# Mutations in an antibody Fv modelled against gas vesicle protein F

Target, gas vesicle protein F (GvpF) of Haloferax mediterranei: MSDNLYTYGVIEQEDIELEIDGVAGAERVYTVDYRTLSAVVSDIDTTDPERTDEDVQVHNTVLQHVLEYDGGRTVVPMSFGMAFKNGRTLKGVMRGARRALRSALNDIEGTVELGVKIITSSEGGVSHDAIRADIGDRLSELSINETENDLFSDRLVVNKSYLVARDRRDDFDAAIDTIEEEYGDELTVQYTGPWAPYNFVDIHIGADQQRGR

Starting antibody Fv: VH: EVQLVESGGGLVKPGGSLRLSCAASGFTFSSYAMSWVRQTPEKRLEWVATISSGGSYTYFPDSVQGRFTISRDNAKNSLYLQMNSLRAEDTAVYYCARQTYYDFWSGYRAFDIWGQGTTVTVSS VL: DIVMTQTPLSLSVTPGQPASISCKSSQRLYHNYGENYLYWYLQKPGQSPQLLIYYVSKRFSGVPDRFSGSGSGTDFTLKISRVEAEDVGVYYCMQGTHRPYTFGGGTKVEIK

Folding the sequences together gives this model.
């Protein structure tokens, strides 16, 4: 009924149509082209979708699926809630952001983001520095870039995002497995991804366009 | 019941030092990261320091890095801010704040409990 | 440092009328795939700041339904659907994703 489009992210121009769960109960995810770019979208009944934990998860699941679908591709992710009243409005936003979107696609070409959080079972401070150094050296060698997040608990010894080339993913996965084996019950690892590289792109679009609705 | 009470503020000359204290009660102090946030005379809020729940990790903005030290004594439910080499721009009301990150994996970073503040004035 | 810009600097509102406060960040706030560490605080006259909204839109415990937060990317909004006398004070946004954690300059809300 409505022409509204919810946007998940932007890829190199490609025709994609997937019958998967989307934000706000959408059952289809597809692409809208603008020149050499495609926006990954679903139909939606509003331009101001409610932000719920469930739909935040759906948004990320759609992006992850597109990232990996049919051999995978480079995906510039959008923040939750980017909805436009029609395809013409969406294409206008893409036109205004074309240079930034192209630059972001180039910067993250052939990469994924992997998240690593590690909690120790020990509360002693001495071994934490050694564990951090060991794990940091091993994972940084396998990545293109990394970002650190704050450590709010003394048991949380690693809280990082890694930018990893797709052809190094298996090596990175194996490194995580080896770390888990070597440390056993001394560590609990949360390993997440692959994700579109949210922490490695700097895109400011959509907010100004949404105010015009 | 949940309370944070700051003390140790006062008047100090530029280049001087002060030590602020924060007494916590009504919650399990050792389960929370703690922060200091200050409010300038112009009413701007500025984050000053954070310390992890066990005290092993500390974080500061560049404006106070190297001059301020944050510490805690979990046995005494107490948080401290040692301020050295004080400057006029350090004049503010200093709040002790509890920083929520109760879920290790998702991590809140909000300041959900604030003390009433203690005033530091740095003046010749 | 991420600069958080609030507009307007002050509001004078007739009781029962809506109010809207804008907060813009100088760069996209990092998020855990849909999470923005963007918060709103209210400092009532003579009091310490208190948490109102966390994660852009979630109301903290005890916060009335007339408060709502929204936004994404760099542009965030706090709305009060019907301002009451107890809502008077200074409202601050804050980002908690990137050190240093930074606050907006504040928006003073007064009753006409």
């Amino acid at each position: 009924m409505s022409d509204n489009l919810y946007t998940y992210g932007v890829i190199e121009q490609e025709d994609i149509e997937l019958e998967i769960d989307g934000v706000a109960g959408a059952e289809r995810v597809y692409t809208v082209d603008y020149r050499t770019l495609s926006a990954v979208v679903s139909d939606i009944d509003t331009t101001d979708p409610e932000r719920t934990d469930e739909d935040v998860q759906v948004h990320n699941t759609v992006l992850q699926h597109v990232l990996e679908y049919d051999g995978g591709r480079t995906v510039v992710p959008m923040s939750f809630g980017m909805a436009f009243k029609n395809g013409r409005t969406l294409k206008g936003v893409m036109r205004g952001a074309r240079r930034a979107l192209r630059s972001a696609l180039n910067d993250i070409e052939g990469t994924v983001e992997l998240g690593v959080k590690i909690i120790t079972s020990s509360e002693g401070g001495v071994s934490h520095d050694a564990i951090r150094a060991d794990i940091g050296d091993r994972l940084s060698e396998l990545s293109i870039n990394e970002t650190e997040n704050d450590l709010f608990s003394d048991r949380l010894v690693v809280n990082k995002s890694y930018l990893v080339a797709r052809d190094r993913r298996d090596d990175f996965d194996a490194a995580i497995d080896t770390i888990e084996e070597e440390y056993g019950d001394e560590l609990t690892v949360q390993y997440t991804g692959p994700w579109a590289p949210y922490n490695f792109v700097d895109i400011h679009i959509g907010a100004d366009q949404q105010r015009g609705r | 019941e949940v309370q944070l009470v700051e003390s140790g503020g006062g008047l100090v000359k530029p280049g001087g030092s002060l030590r602020l204290s924060c007494a916590a009660s009504g919650f399990t102090f050792s389960s929370y990261a703690m922060s200091w946030v200050r409010q300038t005379p112009e009413k701007r809020l500025e984050w000053v320091a954070t310390i992890s729940s066990g005290g092993s990790y500390t974080y500061f903005p560049d404006s106070v890095q190297g001059r301020f030290t944050i510490s805690r004594d979990n046995a005494k439910n107490s948080l401290y801010l040692q301020m050295n080499s004080l400057r006029a721009e350090d004049t503010a009301v200093y709040y002790c704040a509890r920083q929520t990150y109760y879920d290790f994996w998702s991590g809140y970073r909000a300041f959900d409990i604030w003390g009433q503040g203690t005033t530091v004035t740095v003046s010749s | 440092d991420i600069v958080m810009t609030q507009t307007p600097l002050s509001l004078s509102v007739t009781p029962g009328q809506p109010a809207s406060i804008s907060c813009k960040s100088s760069q996209r706030l990092y998020h855990n795939y849909g999470e923005n560490y963007l918060y709103w605080y209210l400092q009532k006259p003579g009091q310490s700041p208190q948490l109102l909204i966390y994660y852009v839109s979630k109301r903290f415990s005890g916060v009335p339904d007339r408060f709502s937060g929204s936004g994404s990317g760099t542009d965030f909004t706090l709305k009060i659907s019907r301002v009451e006398a107890e809502d008077v004070g200074v409202y601050y946004c804050m980002q908690g994703t990137h050190r240093p954690y930074t606050f907006g300059g504040g928006t003073k809300v007064e009753i006409k």

The site on GvpF includes a loop from D150 to L156 that mixes charged and hydrophobic side chains, and strands bearing K117, I119 and N159. It extends to helical D53 and N60 and to loops around R51, F80 and Y198.

Binder residues are marked heavy or light, and unmarked residues are the target's. Numbering is sequential along each chain and follows no antibody scheme. All structures and outcomes are computed, with nothing measured in a laboratory. Each candidate is built on the best design so far, called the template.

## 1. Heavy G107L + heavy I113V + light Y39N

These mutations fall in CDR-H3 and CDR-L1. The starting design cannot be placed reliably on the target, so its contacts are unknown. With the mutations, the predicted association seems to improve, and the candidate becomes the template.

Heavy L107 rests against F152, while the other new residues make no lasting contact. Leucine plausibly offers the ring a surface that glycine lacks, although its effect is not isolated.

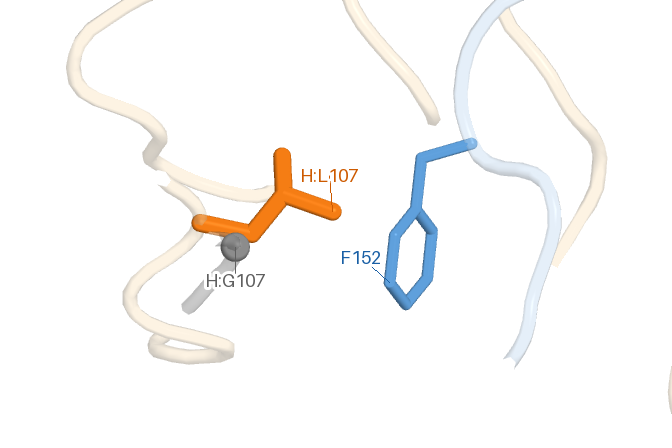
Heavy G107L beside F152, with the old residue gray, the new one orange and target residues blue. These views use one predicted model apiece and draw its polar contacts as dashes; the text follows the consensus of the predictions, so the two can differ.

## 2. Heavy T50S + heavy S53Y + heavy G55R + heavy L107V

In CDR-H2, heavy S53 hydrogen-bonds to F152 and D154, the heavy G55 backbone bonds to D154, and heavy T50 has no stable contact. Heavy L107 lies against F152. Carrying these mutations, the binder is predicted to be weaker than the template, which stays.

The candidate has no reliable placement. Bulky replacements may disrupt the close backbone fit around D154, but any of the mutations could contribute.

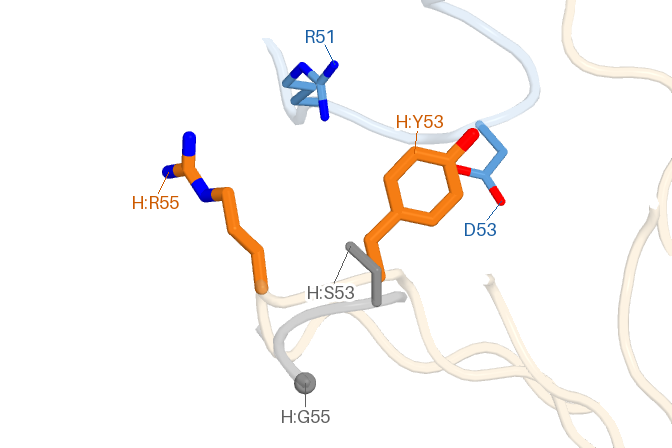
Heavy S53Y + heavy G55R with R51 and D53, the old binder overlaid on the new pose.

## 3. Heavy S31K + heavy Q99H + heavy L107D + light Y55H

Heavy L107 contacts F152, which heavy Q99 only grazes. Light Y55 in CDR-L2 brushes D53, and heavy S31 in CDR-H1 has no steady partner. When these mutations enter the template, predicted binding is greatly improved, and all are carried forward.

Heavy H99 now presses against F152, and heavy D107 hydrogen-bonds to N159. Neither heavy K31 nor light H55 holds a contact. Elsewhere, heavy W105 meets T188 and light Y33 bonds to S161. A flat ring beside F152 and a carboxylate accepting a bond from an amide are plausible, unseparated causes.

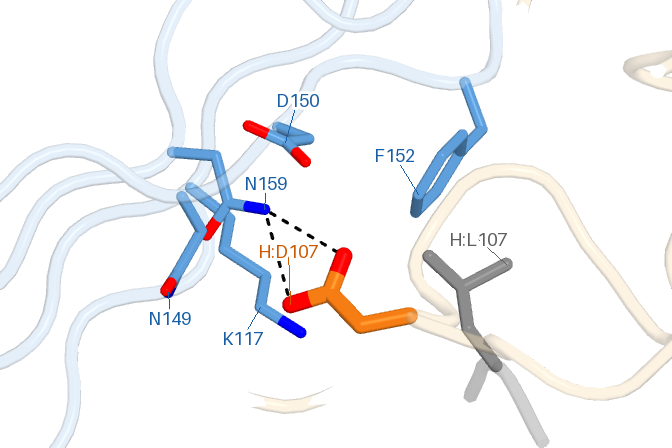
Heavy L107D with K117, N149, D150, F152 and N159.

## 4. Heavy Y59K + heavy R109F + light H31E

Heavy Y59 in CDR-H2 lies against D150 and bonds to the L151 backbone. Heavy R109 in CDR-H3 contacts F152, and light H31 in CDR-L1 grazes F80 and Y198. This combination leaves the modelled interaction about where it was and is not kept.

Light E31 forms a salt bridge with R51, and heavy F109 still meets F152. Heavy K59 loses the tyrosine's contacts, and heavy W105 releases K117 and I119, so gains and losses may cancel.

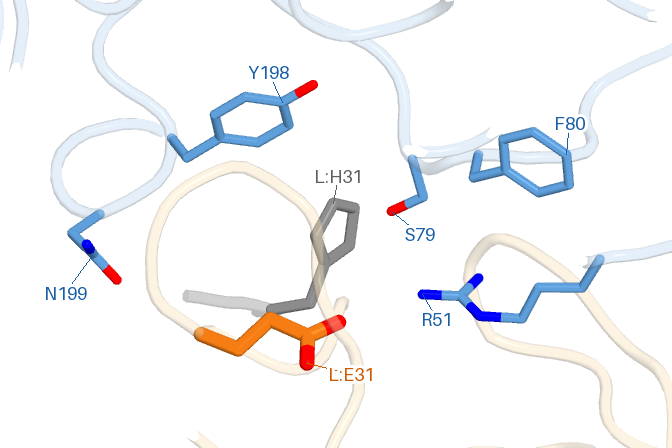
Light H31E with R51, S79, F80, Y198 and N199.

## 5. Heavy Y108H + light N32Q + light H55Y

Heavy Y108 in CDR-H3 skims F152, light N32 in CDR-L1 skims K117, N149 and N199, and light H55 has no steady contact. The expectation is that these mutations leave binding unchanged, and the template stands.

Heavy H108 sits more firmly on F152, but light Q32 makes only glancing contacts and light Y55 just reaches R51. Loss of the bond from light Y33 to S161 may offset the modest gains.

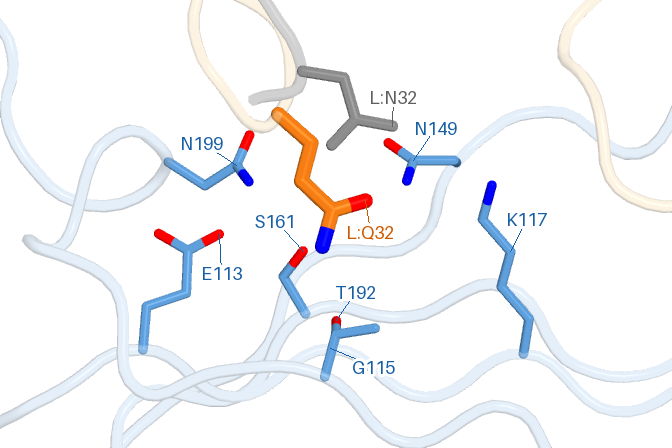
Light N32Q with E113, G115, K117, N149, S161, T192 and N199.

## 6. Heavy Y108H + light G34N + light H55Y

Two of the previous mutations return alongside a change at light G34 in CDR-L1, whose backbone bonds to R51. With this set, the predicted association seems to hold, and the template is retained.

Light N34 keeps that bond, adds hydrogen bonds to H59, N60 and the F80 backbone, and nestles against S79 and F80. Heavy H108 and light Y55 touch only lightly, and light Y33 again loses S161. The new polar bonds may merely repay the cost of displacing water.

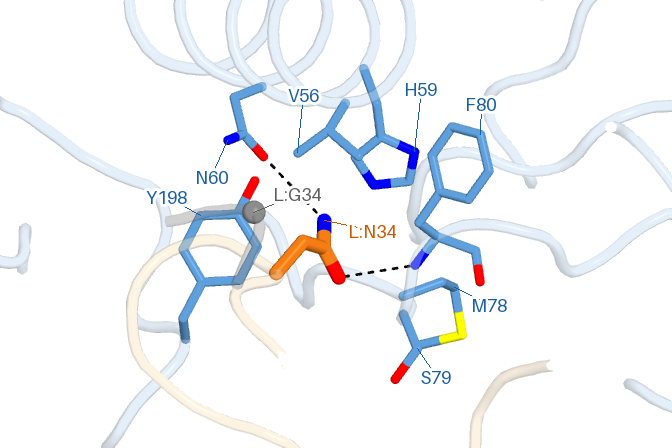
Light G34N with H59, N60, S79 and F80.

## 7. Light R28H + light N32S + light G34N

Within CDR-L1, light R28 bonds to the Y198 backbone, light N32 has only faint contacts, and light G34 bonds to R51. Carrying these mutations, the binder is predicted to be no different from the template, so none is adopted.

Light H28 bonds to the V201 backbone instead, light S32 bonds to E113 and N199, and light N34 repeats its network. Light Y33 once more loses S161, suggesting that the loop trades polar contacts without net benefit.

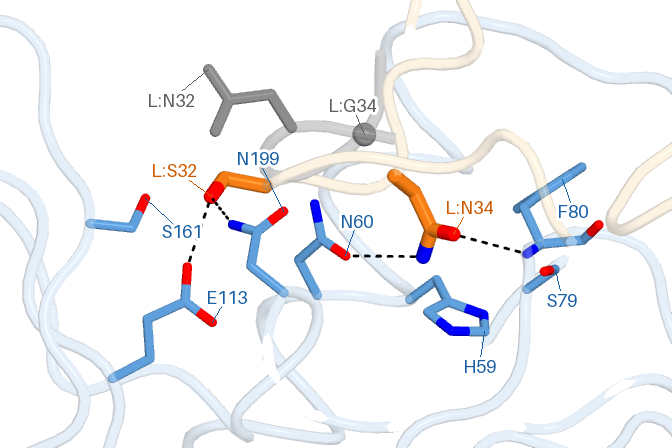
Light G34N + light N32S with H59, N60, F80, E113, S161 and N199.

## 8. Heavy Y101T + heavy V113I + light H55Y

None of these CDR-H3 and CDR-L2 residues steadily touches the target. When the mutations are introduced, computed binding is weakened, and the template remains.

Light Y55 brushes D53, while both heavy positions still lack contacts. Light R28 approaches the like-charged R213, heavy Y57 leaves D154, and light Y33 loses S161. Since light H55Y is tolerated in candidates 5 and 6, an indirect effect on CDR-H3 shape is possible, but direct contacts do not settle the cause.

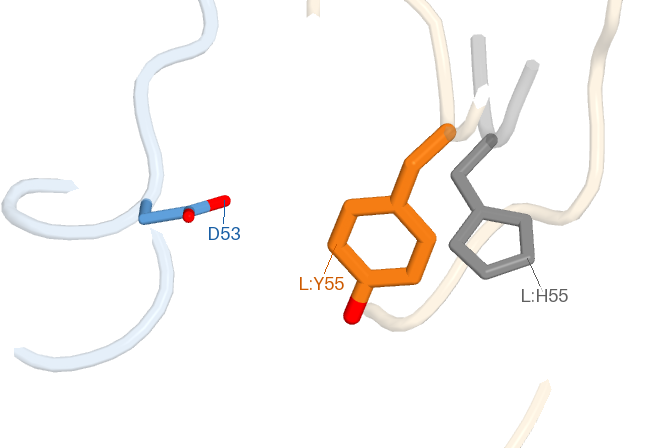
Light H55Y beside D53.

## 9. Heavy S35H + light G34N

Heavy S35 in CDR-H1 has no lasting contact, and light G34 offers only its backbone bond to R51. This pair slightly strengthens the predicted interaction and becomes part of the template.

Heavy H35 just reaches F152, and light N34 again bonds to H59, N60 and F80. Heavy F104 takes over a K117 bond from heavy W105 and meets L156. Earlier combinations containing light G34N bring no gain, which hints that the histidine helps near F152 without proving it.

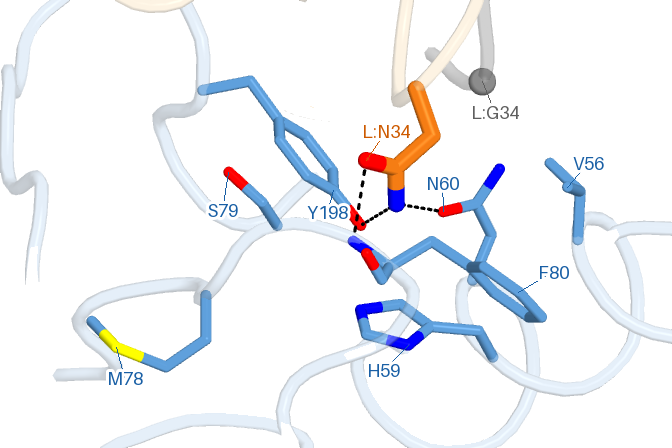
Light G34N with V56, H59, N60, F80 and Y198.

## 10. Light N36D

Light N36 in CDR-L1 hydrogen-bonds to R51. The prediction is that this mutation leaves binding unchanged, and it is set aside.

Light D36 turns the hydrogen bond into a salt bridge, while the light N34 backbone loses its own bond to R51. The charge pairing may only compensate for that loss.

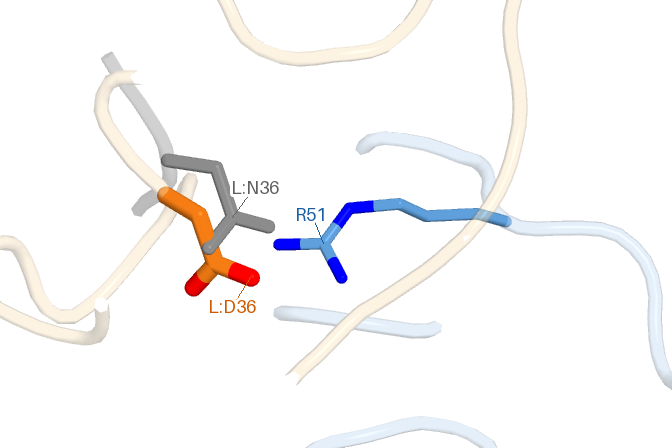
Light N36D beside R51.

## 11. Heavy H35F + heavy F104Y + light R28K

Heavy F104 in CDR-H3 lies against I119, S153, R155 and L156, with a backbone bond to K117. Heavy H35 grazes F152, and light R28 skims the surface around P77 and Y198. With these mutations, the modelled association seems to deteriorate, and the candidate is dropped.

Heavy Y104 bonds to R155 but loses K117 and L156. Heavy F35 contacts F152 more fully, and light K28 bonds to the Y198 and V201 backbones. Heavy Y102 leaves S153 and L156, and heavy R109 loses its D150 salt bridge. The larger aromatic side chains may disturb the fit around this target loop.

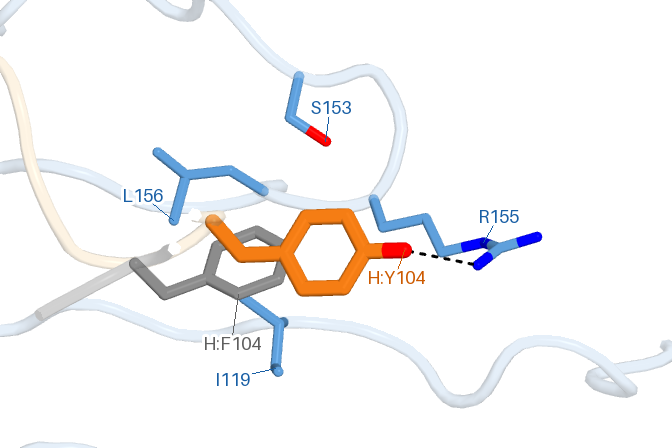
Heavy F104Y with I119, S153, R155 and L156.

## 12. Heavy S106K + light N34G + light N36D

Heavy S106 in CDR-H3 has no steady partner. Light N34 bonds to R51, H59, N60 and F80, and light N36 bonds to R51. Carrying these mutations, the binder is predicted to be slightly stronger than the template and replaces it.

Light G34 gives up the asparagine's network but keeps the backbone bond to R51, now alongside a salt bridge from light D36. Glycine's flexibility may let these coexist, as they do not in candidate 10. Heavy K106 makes no stable contact, though an indirect contribution remains possible.

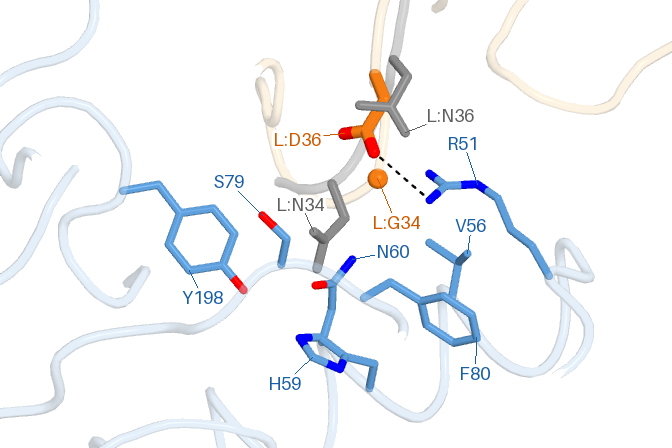
Light N34G + light N36D with R51, H59, N60 and F80.

## 13. Light Y33T

Light Y33 in CDR-L1 rests on W195 and bonds to N60 through its backbone. When threonine is introduced, predicted binding is left essentially unchanged, and the template keeps tyrosine.

Light T33 preserves these contacts, suggesting that the aromatic ring is dispensable here.

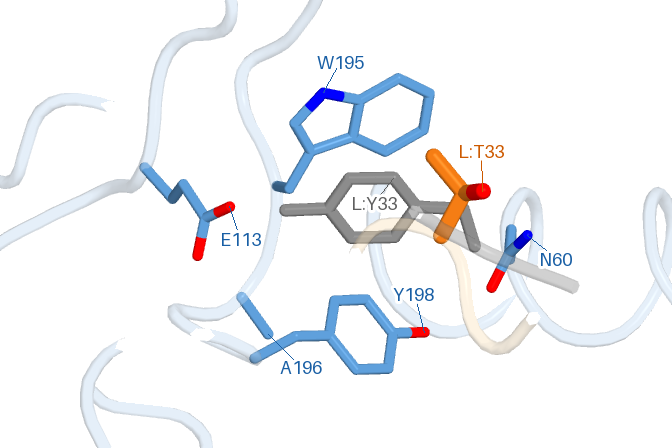
Light Y33T with N60, E113, W195, A196 and Y198.

## 14. Heavy S53N + heavy F104Q

Heavy S53 pairs backbone to backbone with F152, while heavy F104 engages K117, I119, S153, R155 and L156. These mutations leave the computed strength of the interaction about the same and are not adopted.

Heavy N53 keeps the F152 bond and adds a bond to the D154 backbone. Heavy Q104 retains only I119 and R155, and heavy W105 picks up K117. The CDR-H2 gain may balance the lost packing. Heavy Y102 and heavy R109 lose the same contacts as in candidate 11, so those losses alone cannot explain that decline.

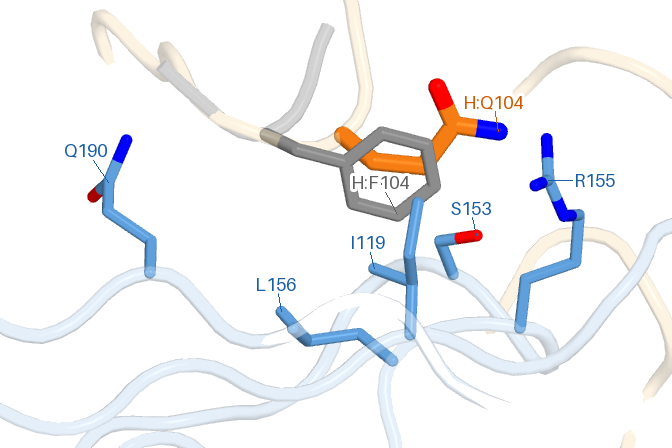
Heavy F104Q with I119, S153, R155, L156 and Q190.

## The resulting design

Candidate 12 is the best overall, with a confidently modelled interface and far better predicted binding than the start. It carries heavy S31K + S35H + Q99H + S106K + G107D + I113V and light N36D + Y39N + Y55H.

Final sequence: VH: EVQLVESGGGLVKPGGSLRLSCAASGFTFSKYAMHWVRQTPEKRLEWVATISSGGSYTYFPDSVQGRFTISRDNAKNSLYLQMNSLRAEDTAVYYCARHTYYDFWKDYRAFDVWGQGTTVTVSS VL: DIVMTQTPLSLSVTPGQPASISCKSSQRLYHNYGEDYLNWYLQKPGQSPQLLIYHVSKRFSGVPDRFSGSGSGTDFTLKISRVEAEDVGVYYCMQGTHRPYTFGGGTKVEIK

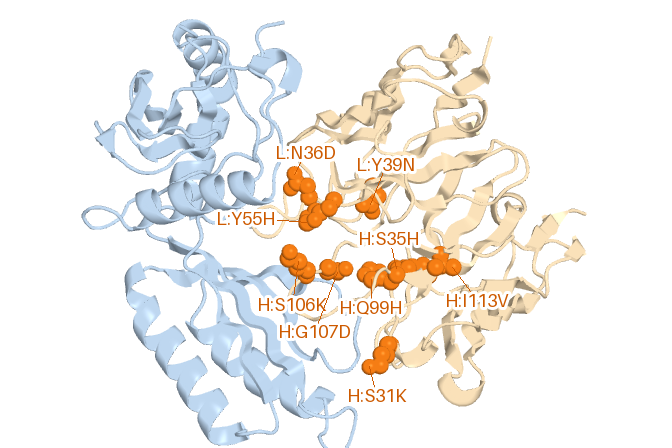
The whole final complex, with the target pale blue, the binder pale orange and side chains that differ from the start as orange spheres.

## What the predictions favor against GvpF

The predictions favor enclosing F152, here with small residues at heavy 33, 50 and 52 together with heavy H99, heavy D107 and heavy R109. Histidine at heavy 99 and aspartate at heavy 107 accompany the largest gain, although neither is tested alone.

The flanking acidic residues take complementary partners. A compact serine and glycine turn at heavy 52 to 56 hydrogen-bonds to D154, while heavy R109 and light R99 supply positive charge to D150. Aromatic rings at heavy 57, 59, 102 and 104 cover the surrounding loop, though glutamine at heavy 104 is tolerated alongside heavy S53N.

On the light chain, the models slightly favor a combination that gives R51 an aspartate at light 36 and a glycine at light 34. Light K58 pairs with D53, and light 33 accepts tyrosine or threonine.

The combinations to avoid, each predicted to weaken binding as a group, are those that put bulky residues at heavy 53 and 55, enlarge the aromatic side chains at heavy 35 and 104, or pair heavy Y101T with heavy V113I. Extra polar contacts in CDR-L1 do not reliably improve predicted binding.